The binder covers a largely helical face of a flavin reductase from Micromonosporaceae. One target helix displays nonpolar side chains interspersed with aspartates and a histidine. Beside it lie a proline-containing loop, a shorter helix and an arginine-rich tail.

The target sequence is: MNALPSPGPAHVPSRPSWACAGCGAPWPCPAARTNLTGQYAERTVDLAVYLCMQLHDATGDLLRHHPDDLPGPAEFHARFVGWVRHRRQR

The starting design, a 94-residue minibinder, is: SPEEIKELLEMEEEYFELIIELLEEEAEESEDEEEKEDAKIIKKIFKKVLKSIKDKSPEEKFKVIKEALKLYMKSKKKGLSADDFEEEIKELLE

Here is the predicted structure of the unmutated complex.
């Protein structure tokens, strides 16, 4: 999230559901992805580390609150970090 | 199911492999020589973490990986050197 200018709606996760607080879509929603890409720009490693930390917390919340309704691990992983590589360009 | 829970916990090691892969790309592709050198150092540090936890329980891997990522982000937020980050990781792995 880019907090320096007058930001739009906060697209941050609501815990423990991990729905976006701003729009209700599963976080990271499209707006959150756009904001994070701008905030991190070319620091792709830092973005990946941040998202892995969020995925770690989301995994814990999911196991605590929805142990009988788990997503597939690969799908859950891809939701949080799979989009990070899009800037690779080829 | 208990199998799905275990599978989710074990996937956390694979997050780490993505980060190492991105560091390899930065070490080879960055136009900034300082960034290339830092990426090489940080990659070696994360590989050491992964190697050190190879034979540990899923619960212990989960803890160590989280702490390593926290230390990385803390060091970046504070502007710490790669050497300072390496020292914090050495303490974590002991």
């Amino acid at each position: 999230m880019n907090a320096l200018p007058s930001p739009g709606p906060a697209h941050v996760p609501s815990r423990p559901s991990w729905a976006c607080a701003g729009c209700g879509a599963p976080w990271p929603c499209p707006a959150a992805r756009t904001n994070l890409t701008g905030q991190y720009a070319e620091r792709t490693v830092d973005l990946a580390v941040y998202l892995c930390m969020q995925l770690h917390d989301a995994t814990g919340d999911l196991l605590r609150h929805h142990p009988d309704d788990l997503p597939g691990p690969a799908e859950f992983h891809a939701r949080f970090v799979g989009w990070v590589r899009h800037r690779r360009q080829r | 199911s208990p199998e799905e829970i275990k599978e989710l916990l074990e996937m956390e090691e694979e997050y780490f492999e993505l980060i190492i892969e991105l560091l390899e790309e930065e070490a080879e592709e960055s136009e900034d020589e300082e960034e290339k050198e830092d990426a090489k150092i940080i990659k070696k540090i994360f590989k050491k973490v992964l190697k050190s936890i190879k034979d540990k329980s899923p619960e212990e891997k989960f803890k160590v990986i989280k702490e390593a990522l926290k230390l990385y982000m803390k060091s970046k937020k504070k502007g710490l050197s790669a050497d300072d980050f390496e020292e914090e990781i050495k303490e974590l792995l002991e």

The binder meets this surface with its first and third helices. The first runs from target Leu63 and Pro73, past His56 and Cys52, toward Arg85. The third lies along target Asp46, Val49, Met53 and Asp57. Structures and outcomes here are computed, not measured: each change in binding reflects how a structure prediction model scores that variant's interface. Every candidate makes one or more swaps in the binder and is compared with the baseline, the best design up to that point.

The opening candidate, p.Glu12Ser in the first helix, is predicted to strengthen binding. The glutamate lies against target His56 and hydrogen-bonds to it, whereas serine hardly reaches it. Binder Tyr15 takes over both roles. A shorter side chain may leave more room around the histidine, so giving up a hydrogen bond need not be costly. This design becomes the baseline.

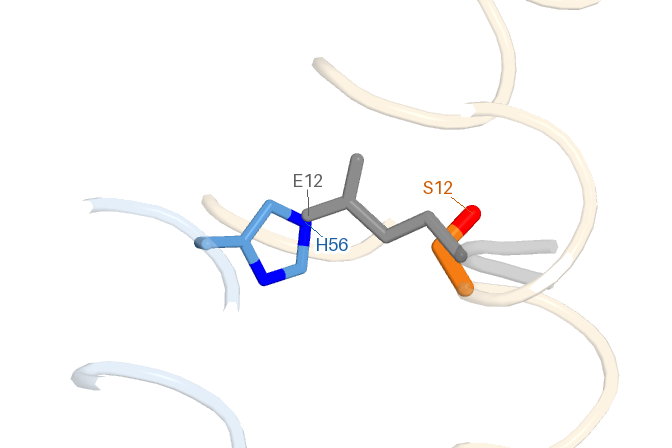
The p.Glu12Ser swap beside His56, with the old side chain gray, the new one orange and target residues blue. Only one of the repeated predictions is pictured each time, with dashes for its possible hydrogen bonds; only those that persist from model to model count as bonds in the text.

Combining p.Leu8Met, p.Leu18Phe and p.Met73Tyr gives a predicted gain. Flexible Met8 keeps target Pro73 and trades Leu70 for Thr59 and Phe76. Phe18 shifts from target Val81 and Arg85 to Val84, while Tyr73, on the third helix, keeps target Met53 and exchanges Val49 for Tyr50. Binder Leu22 and Glu25 now engage target His86, although Tyr15 lets go of His56. Better nonpolar fit is plausible, but no single swap can claim the credit. All three carry forward.

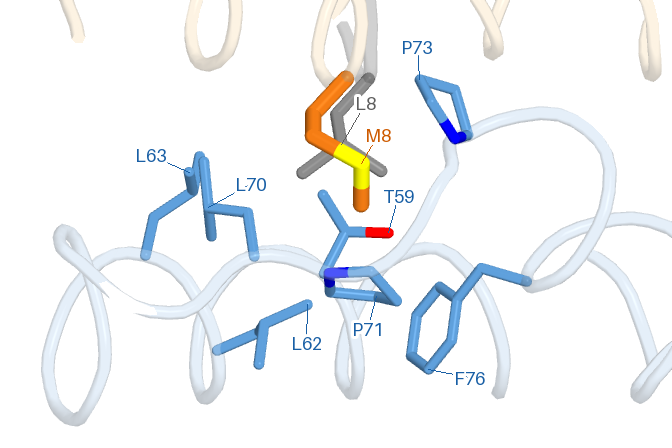
The p.Leu8Met swap among target Thr59, Leu70, Pro73 and Phe76.

A large predicted loss follows from p.Met11Phe, p.Phe18Ile and p.Phe62Gln. Phe11 adds target Ala74 to methionine's contacts with Pro73 and His77. Ile18 leaves target Val84 for Arg85, and the binder's hold on His86 lapses. On the third helix, Gln62 still touches and hydrogen-bonds to target His56 but loses Thr59. Replacing an aromatic ring with a polar amide there may matter, though the swaps are not separated. The baseline stands.

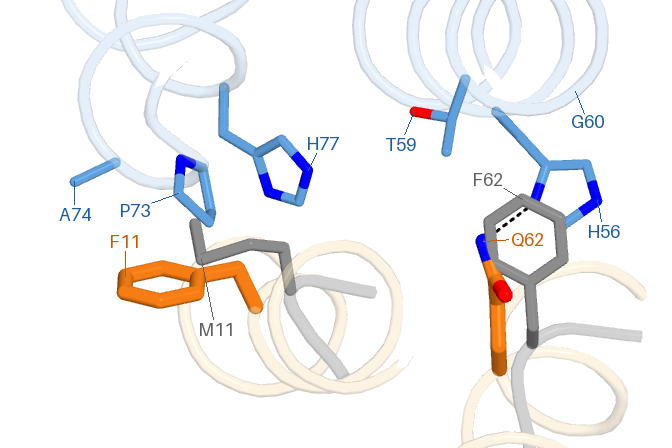
The p.Met11Phe and p.Phe62Gln swaps, with target His56, Thr59, Pro73, Ala74 and His77.

On its own, p.Glu7Gln leaves predicted binding essentially unchanged. Both side chains only graze target Pro73, so the charge at this edge of the interface seems unimportant. The swap is not kept.

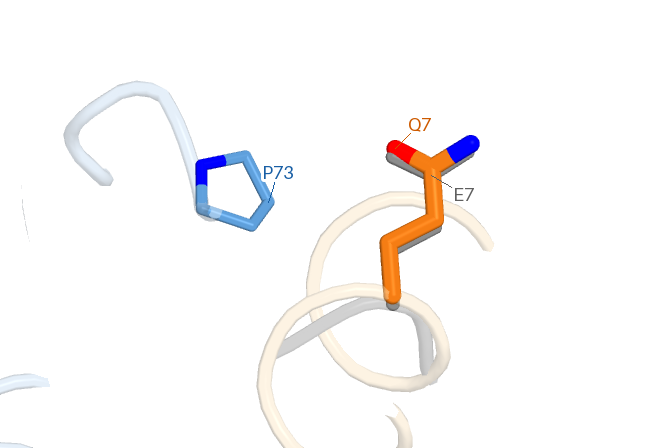
The p.Glu7Gln swap near target Pro73.

The candidate with p.Tyr15Ala and p.Lys70Val is superior by the score. Tyrosine rests against target Cys52, Leu55 and His77, which alanine merely brushes. Val70, on the third helix, settles against target Met53, which lysine scarcely meets. Binder Ser12 now hydrogen-bonds to target His56, and Met8 reaches Leu70. Removing the ring may let the first helix seat better, or valine may suit the nonpolar methionine. Both swaps enter the baseline.

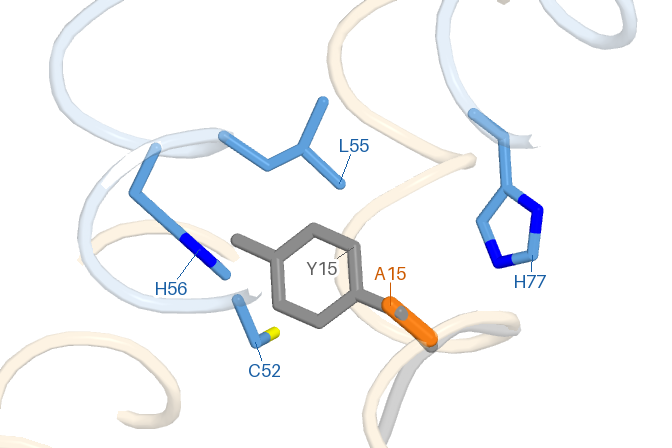
The p.Tyr15Ala swap facing target Cys52, Leu55, His56 and His77.

Pairing p.Met11Leu with p.Lys76Arg makes no appreciable difference to the score. Leu11 keeps target Pro73 and exchanges His77 for Leu55 and Phe76. Arg76, on the third helix, preserves lysine's salt bridge to target Asp46. Each swap conserves the chemistry of its site, and neither is retained.

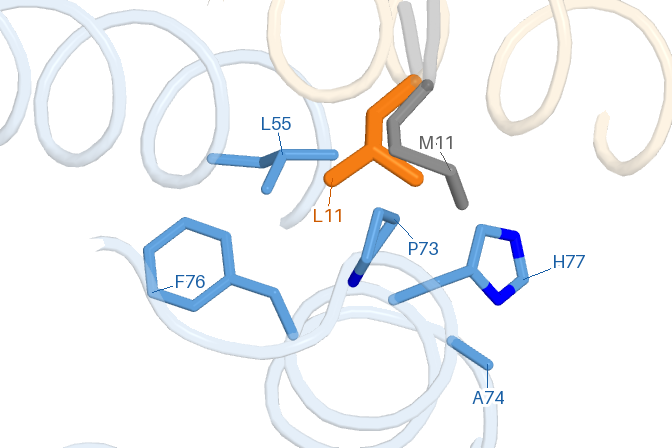
The p.Met11Leu swap among target Leu55, Pro73, Phe76 and His77.

With p.Ser12Gly, p.Phe18Leu and p.Glu29Lys, predicted binding holds level. Glycine gives up the hydrogen bond to target His56, Leu18 moves from Val84 and His86 to Val81, and Lys29 loses glutamate's contact with Arg87. Binder Leu22 and Glu25 also release target His86. Meanwhile Ala15 draws closer to target Cys52, His77 and Val81, which may compensate. The baseline is unchanged.

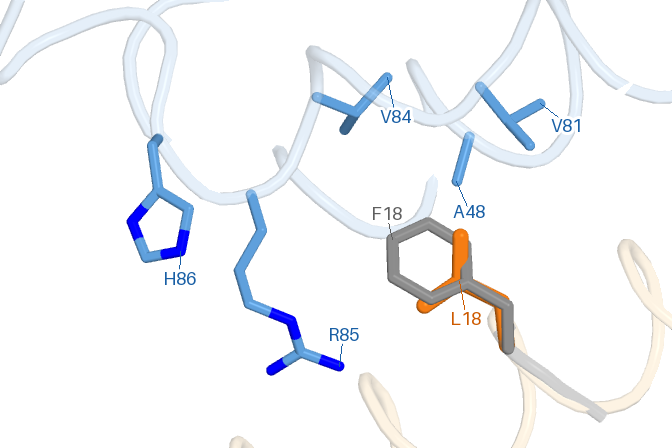
The p.Phe18Leu swap near target Val81, Val84 and His86.

Neither a gain nor a loss is predicted for p.Ile53Val with p.Lys76Arg. Binder position 53, in the second helix, has no lasting contact with the target in either form. Arginine again maintains the salt bridge to target Asp46, suggesting that either positive side chain serves. The pair is set aside.

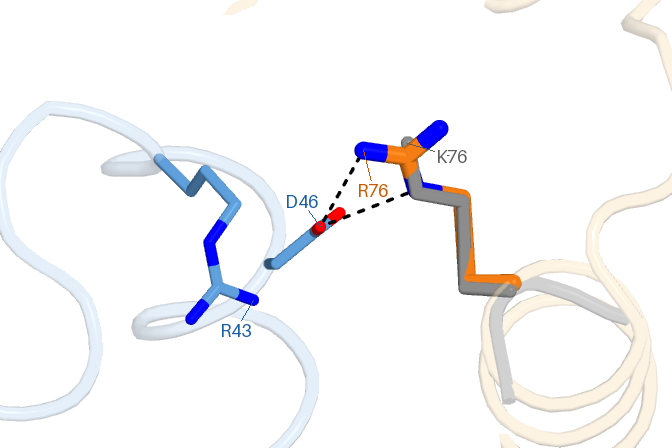
The p.Lys76Arg swap beside target Arg43 and Asp46.

Together, p.Ile5Thr, p.Ala15Glu and p.Glu25Asp are predicted to weaken binding. Thr5 still touches target Leu63. Glu15 reaches target Val81, bringing a charge into largely nonpolar surroundings, and binder Ser12 loses its hydrogen bond to His56. The shorter Asp25 trades hydrogen bonds with target His86 and the Arg87 backbone for a salt bridge to Arg88. Burying a carboxylate at position 15 is a plausible cost, but it is not tested alone. None of these swaps is kept.

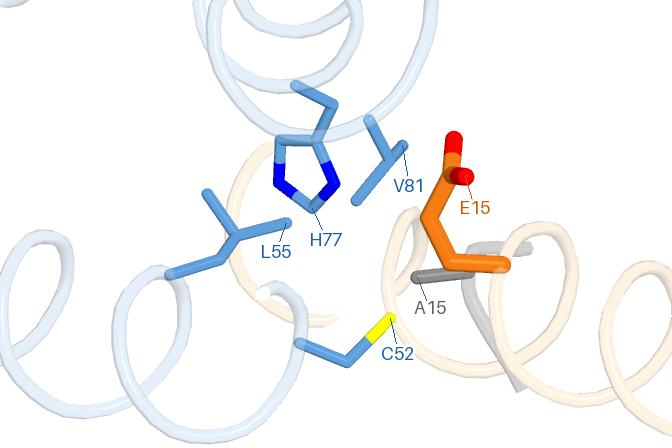
The p.Ala15Glu swap with target Cys52, Leu55, His77 and Val81.

The candidate carrying p.Glu4Tyr, p.Ile5Val and p.Leu69Lys is far inferior by the score. Tyr4 gains packing against target Thr59, Leu63 and Leu70, while Val5 and binder Leu9 both lose Leu63. On the third helix, Lys69 stays against target Val49 and Cys52 and adds a hydrogen bond to His56. That bond may not repay the cost of stripping water from a charged amine in leucine's nonpolar site, though the other swaps could contribute. The baseline remains.

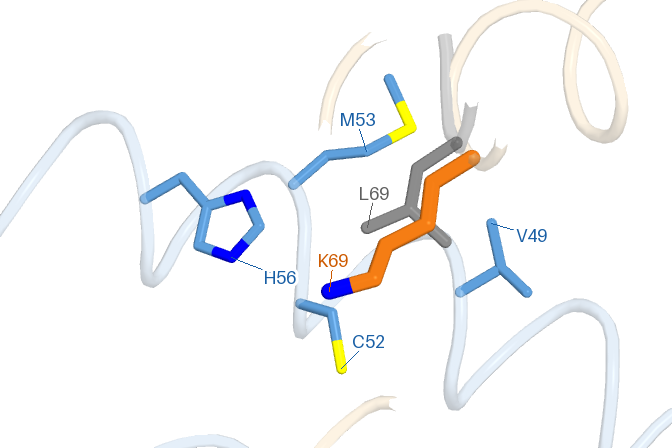
The p.Leu69Lys swap against target Val49, Cys52, Met53 and His56.

Taken alone, p.Ile5Thr is neutral by the score and is not adopted. Threonine, branched like isoleucine, keeps the contact with target Leu63. This suggests that the earlier loss involving Thr5 owes more to its companions, Glu15 and Asp25.

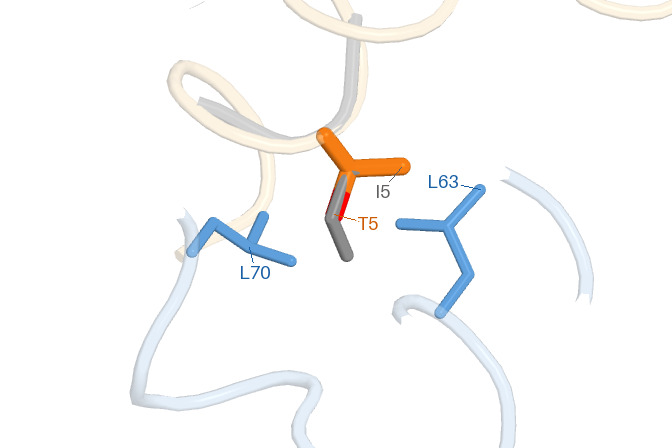
The p.Ile5Thr swap near target Leu63 and Leu70.

Predicted binding stays about the same with p.Met11Leu and p.Glu59Leu. Leu11 again sits against target Leu55, Pro73 and Phe76 in place of methionine's Pro73 and His77. Binder position 59, on the third helix, does not engage the target as either residue, so the added nonpolar surface finds no partner there. Neither swap carries forward.

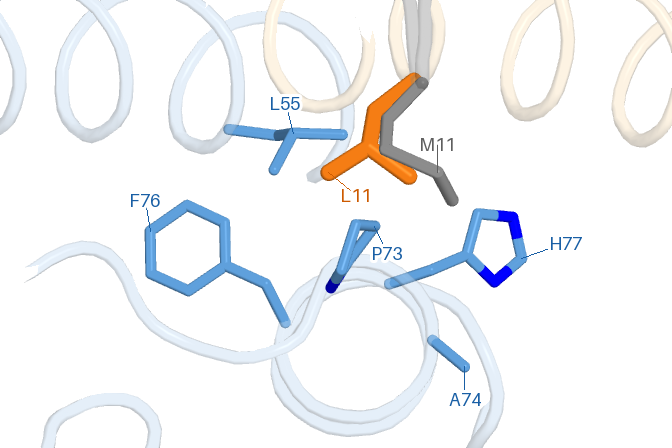
The p.Met11Leu swap beside target Leu55, Pro73 and Phe76.

The combination of p.Met11Leu and p.Ser12Gly also ties with the baseline by the score. Leucine makes the same contacts as before, while glycine forfeits serine's hydrogen bond to target His56. The backbone of binder Phe62 bonds to that histidine instead, and Ala15 meets target Cys52. Small size may thus matter more than the hydroxyl at position 12. The pair is not kept.

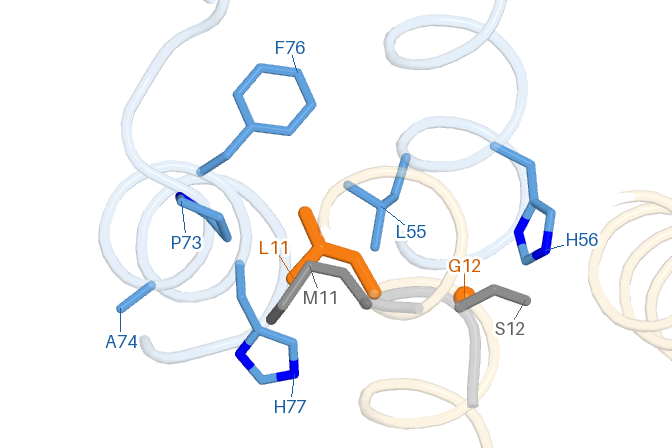
The p.Met11Leu and p.Ser12Gly swaps, with target Leu55, His56, Pro73 and Phe76.

For p.Met11Glu, p.Glu14Asp and p.Phe62Val, the result is a predicted loss. Glu11 hydrogen-bonds to target His77 but places a charge beside nonpolar Leu55 and Pro73. Asp14, like the glutamate it replaces, only skims target His77. Val62 largely loses phenylalanine's packing on target His56 and Thr59. Both candidates that remove this ring fare poorly, which suggests that it matters, although each includes other swaps. The baseline holds.

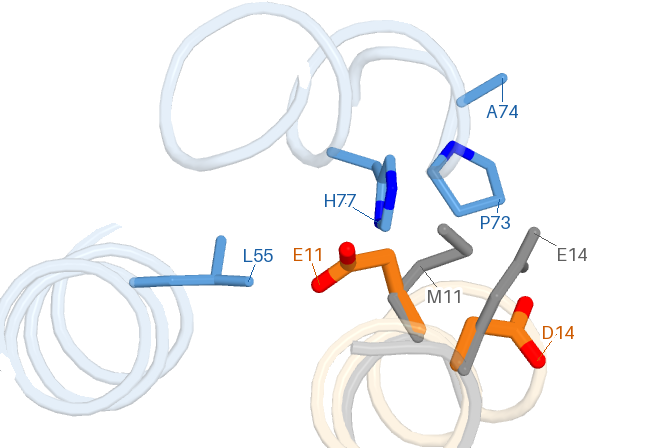
The p.Met11Glu and p.Glu14Asp swaps near target Leu55, Pro73 and His77.

The single swap p.Leu9His has no clear effect on predicted binding. Histidine lies against target Leu63 as leucine does, so this site apparently tolerates a more polar side chain. Leucine stays.

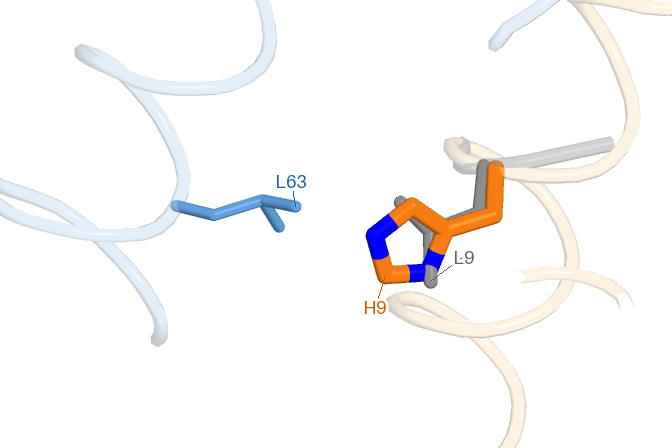
The p.Leu9His swap beside target Leu63.

Introducing p.Glu7Leu, p.Met8Tyr and p.Met11Phe yields a candidate that is inferior by the score. Leu7 makes firmer contact with target Pro73. Tyr8 keeps methionine's partners and adds target Leu62 and a hydrogen bond to the Pro71 backbone, while Phe11 adds Ala74. Elsewhere, binder Leu9 loses target Leu63, Ser12 loses its bond to His56, and Val70 leaves Met53. The rings may crowd this corner and shift the binder, and Phe11 has now appeared in two losing combinations. These swaps are dropped.

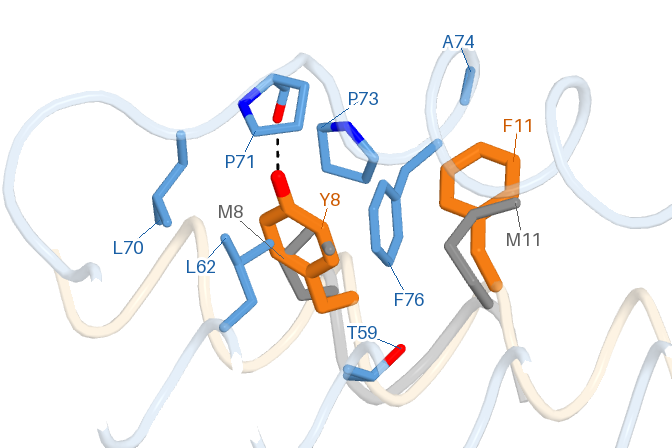
The p.Met8Tyr and p.Met11Phe swaps among target Thr59, Leu62, Pro71, Pro73 and Ala74.

The score barely moves with p.Ser12Gly, p.Glu29Lys and p.Lys76Arg. Gly12 loses the hydrogen bond to target His56, Lys29 no longer meets Arg87, and Arg76 keeps the salt bridge to Asp46. Binder Glu25 also parts from target His86, so these contacts with the tail look dispensable. The baseline is retained.

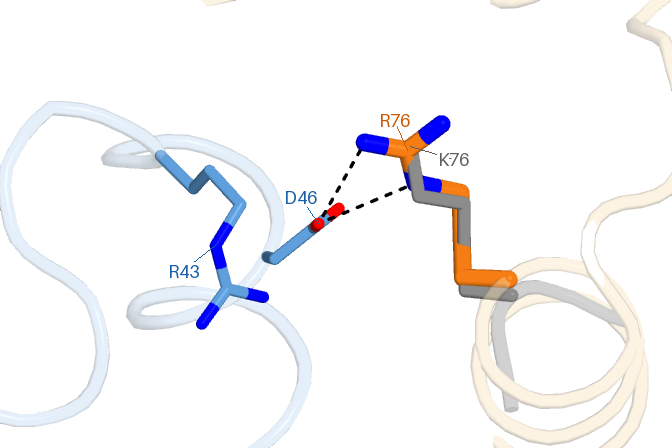
The p.Lys76Arg swap with target Arg43 and Asp46.

Making p.Glu14Ala and p.Lys56Leu leaves predicted binding where it is. Binder position 14 is only marginally in touch with target His77 before and after, and position 56, in a binder loop, forms no stable contact with the target. With little at stake at either site, a tie is unsurprising, and neither swap is kept.

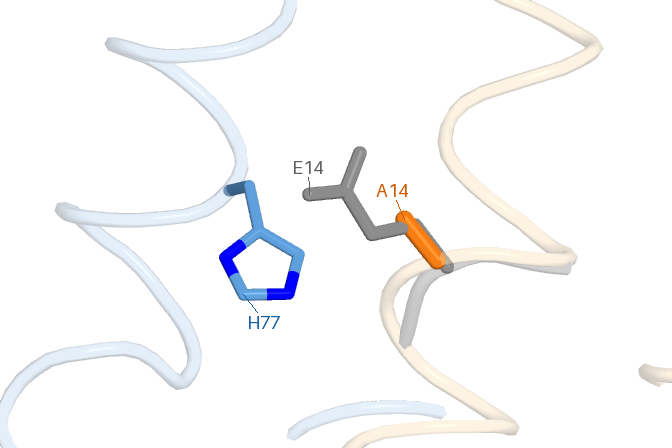
The p.Glu14Ala swap near target His77.

In isolation, p.Met11Leu is level with the baseline by the score. Leucine keeps target Pro73 and exchanges His77 for Leu55 and Phe76, as it does in the combinations. Either medium-sized nonpolar side chain seems to fill this site adequately, and methionine stays.

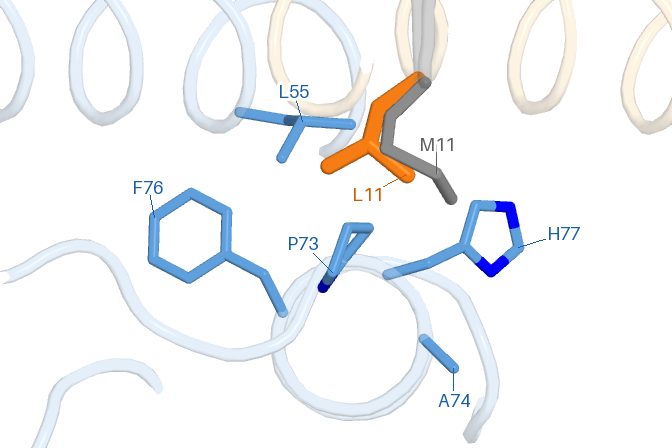
The p.Met11Leu swap with target Leu55, Pro73, Phe76 and His77.

The best design overall is therefore the baseline that carries p.Leu8Met, p.Glu12Ser, p.Tyr15Ala, p.Leu18Phe, p.Lys70Val and p.Met73Tyr. It shows a large predicted gain over the start, and its interface is modelled with confidence.

Its sequence is: SPEEIKEMLEMSEEAFEFIIELLEEEAEESEDEEEKEDAKIIKKIFKKVLKSIKDKSPEEKFKVIKEALVLYYKSKKKGLSADDFEEEIKELLE

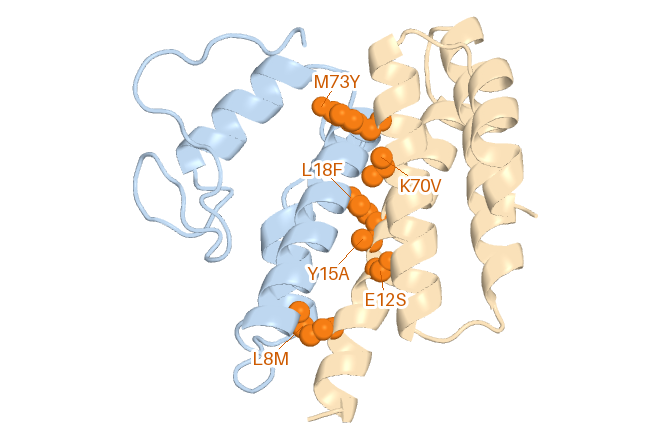
The whole final complex, with the target pale blue, the binder pale orange and side chains that differ from the start as orange spheres.

On the binder's first helix, the predictions favor medium-sized nonpolar side chains around target Pro73: methionine at position 8, and methionine or leucine at 11. They favor small residues at 12 and 15, facing target His56 and Cys52, though Ala15 is supported only together with Val70. Further along, binder Phe18, Ile19, Leu22 and Leu23 cover the surface from target Val84 and His86 across to Val45 and Val49.

On the third helix, the favored design has Phe62 against target His56 and Thr59, Leu69 against Val49 and Cys52, and Val70 and Tyr73 against Met53. Polar residues border this packing. Binder Lys66 pairs with target Asp57, while Tyr72 and a lysine or arginine at 76 engage Asp46. Binder positions 7, 9, 14 and 29 appear more forgiving.

The predictions disfavor candidates that put charges at binder positions 11, 15 or 69, place aromatic rings at 8 and 11, or remove the ring at 62, although each of these warnings comes from combined swaps. Overall, they favor a snug nonpolar center with small residues where the helices approach closely, and extra contacts or hydrogen bonds do not by themselves bring a predicted gain.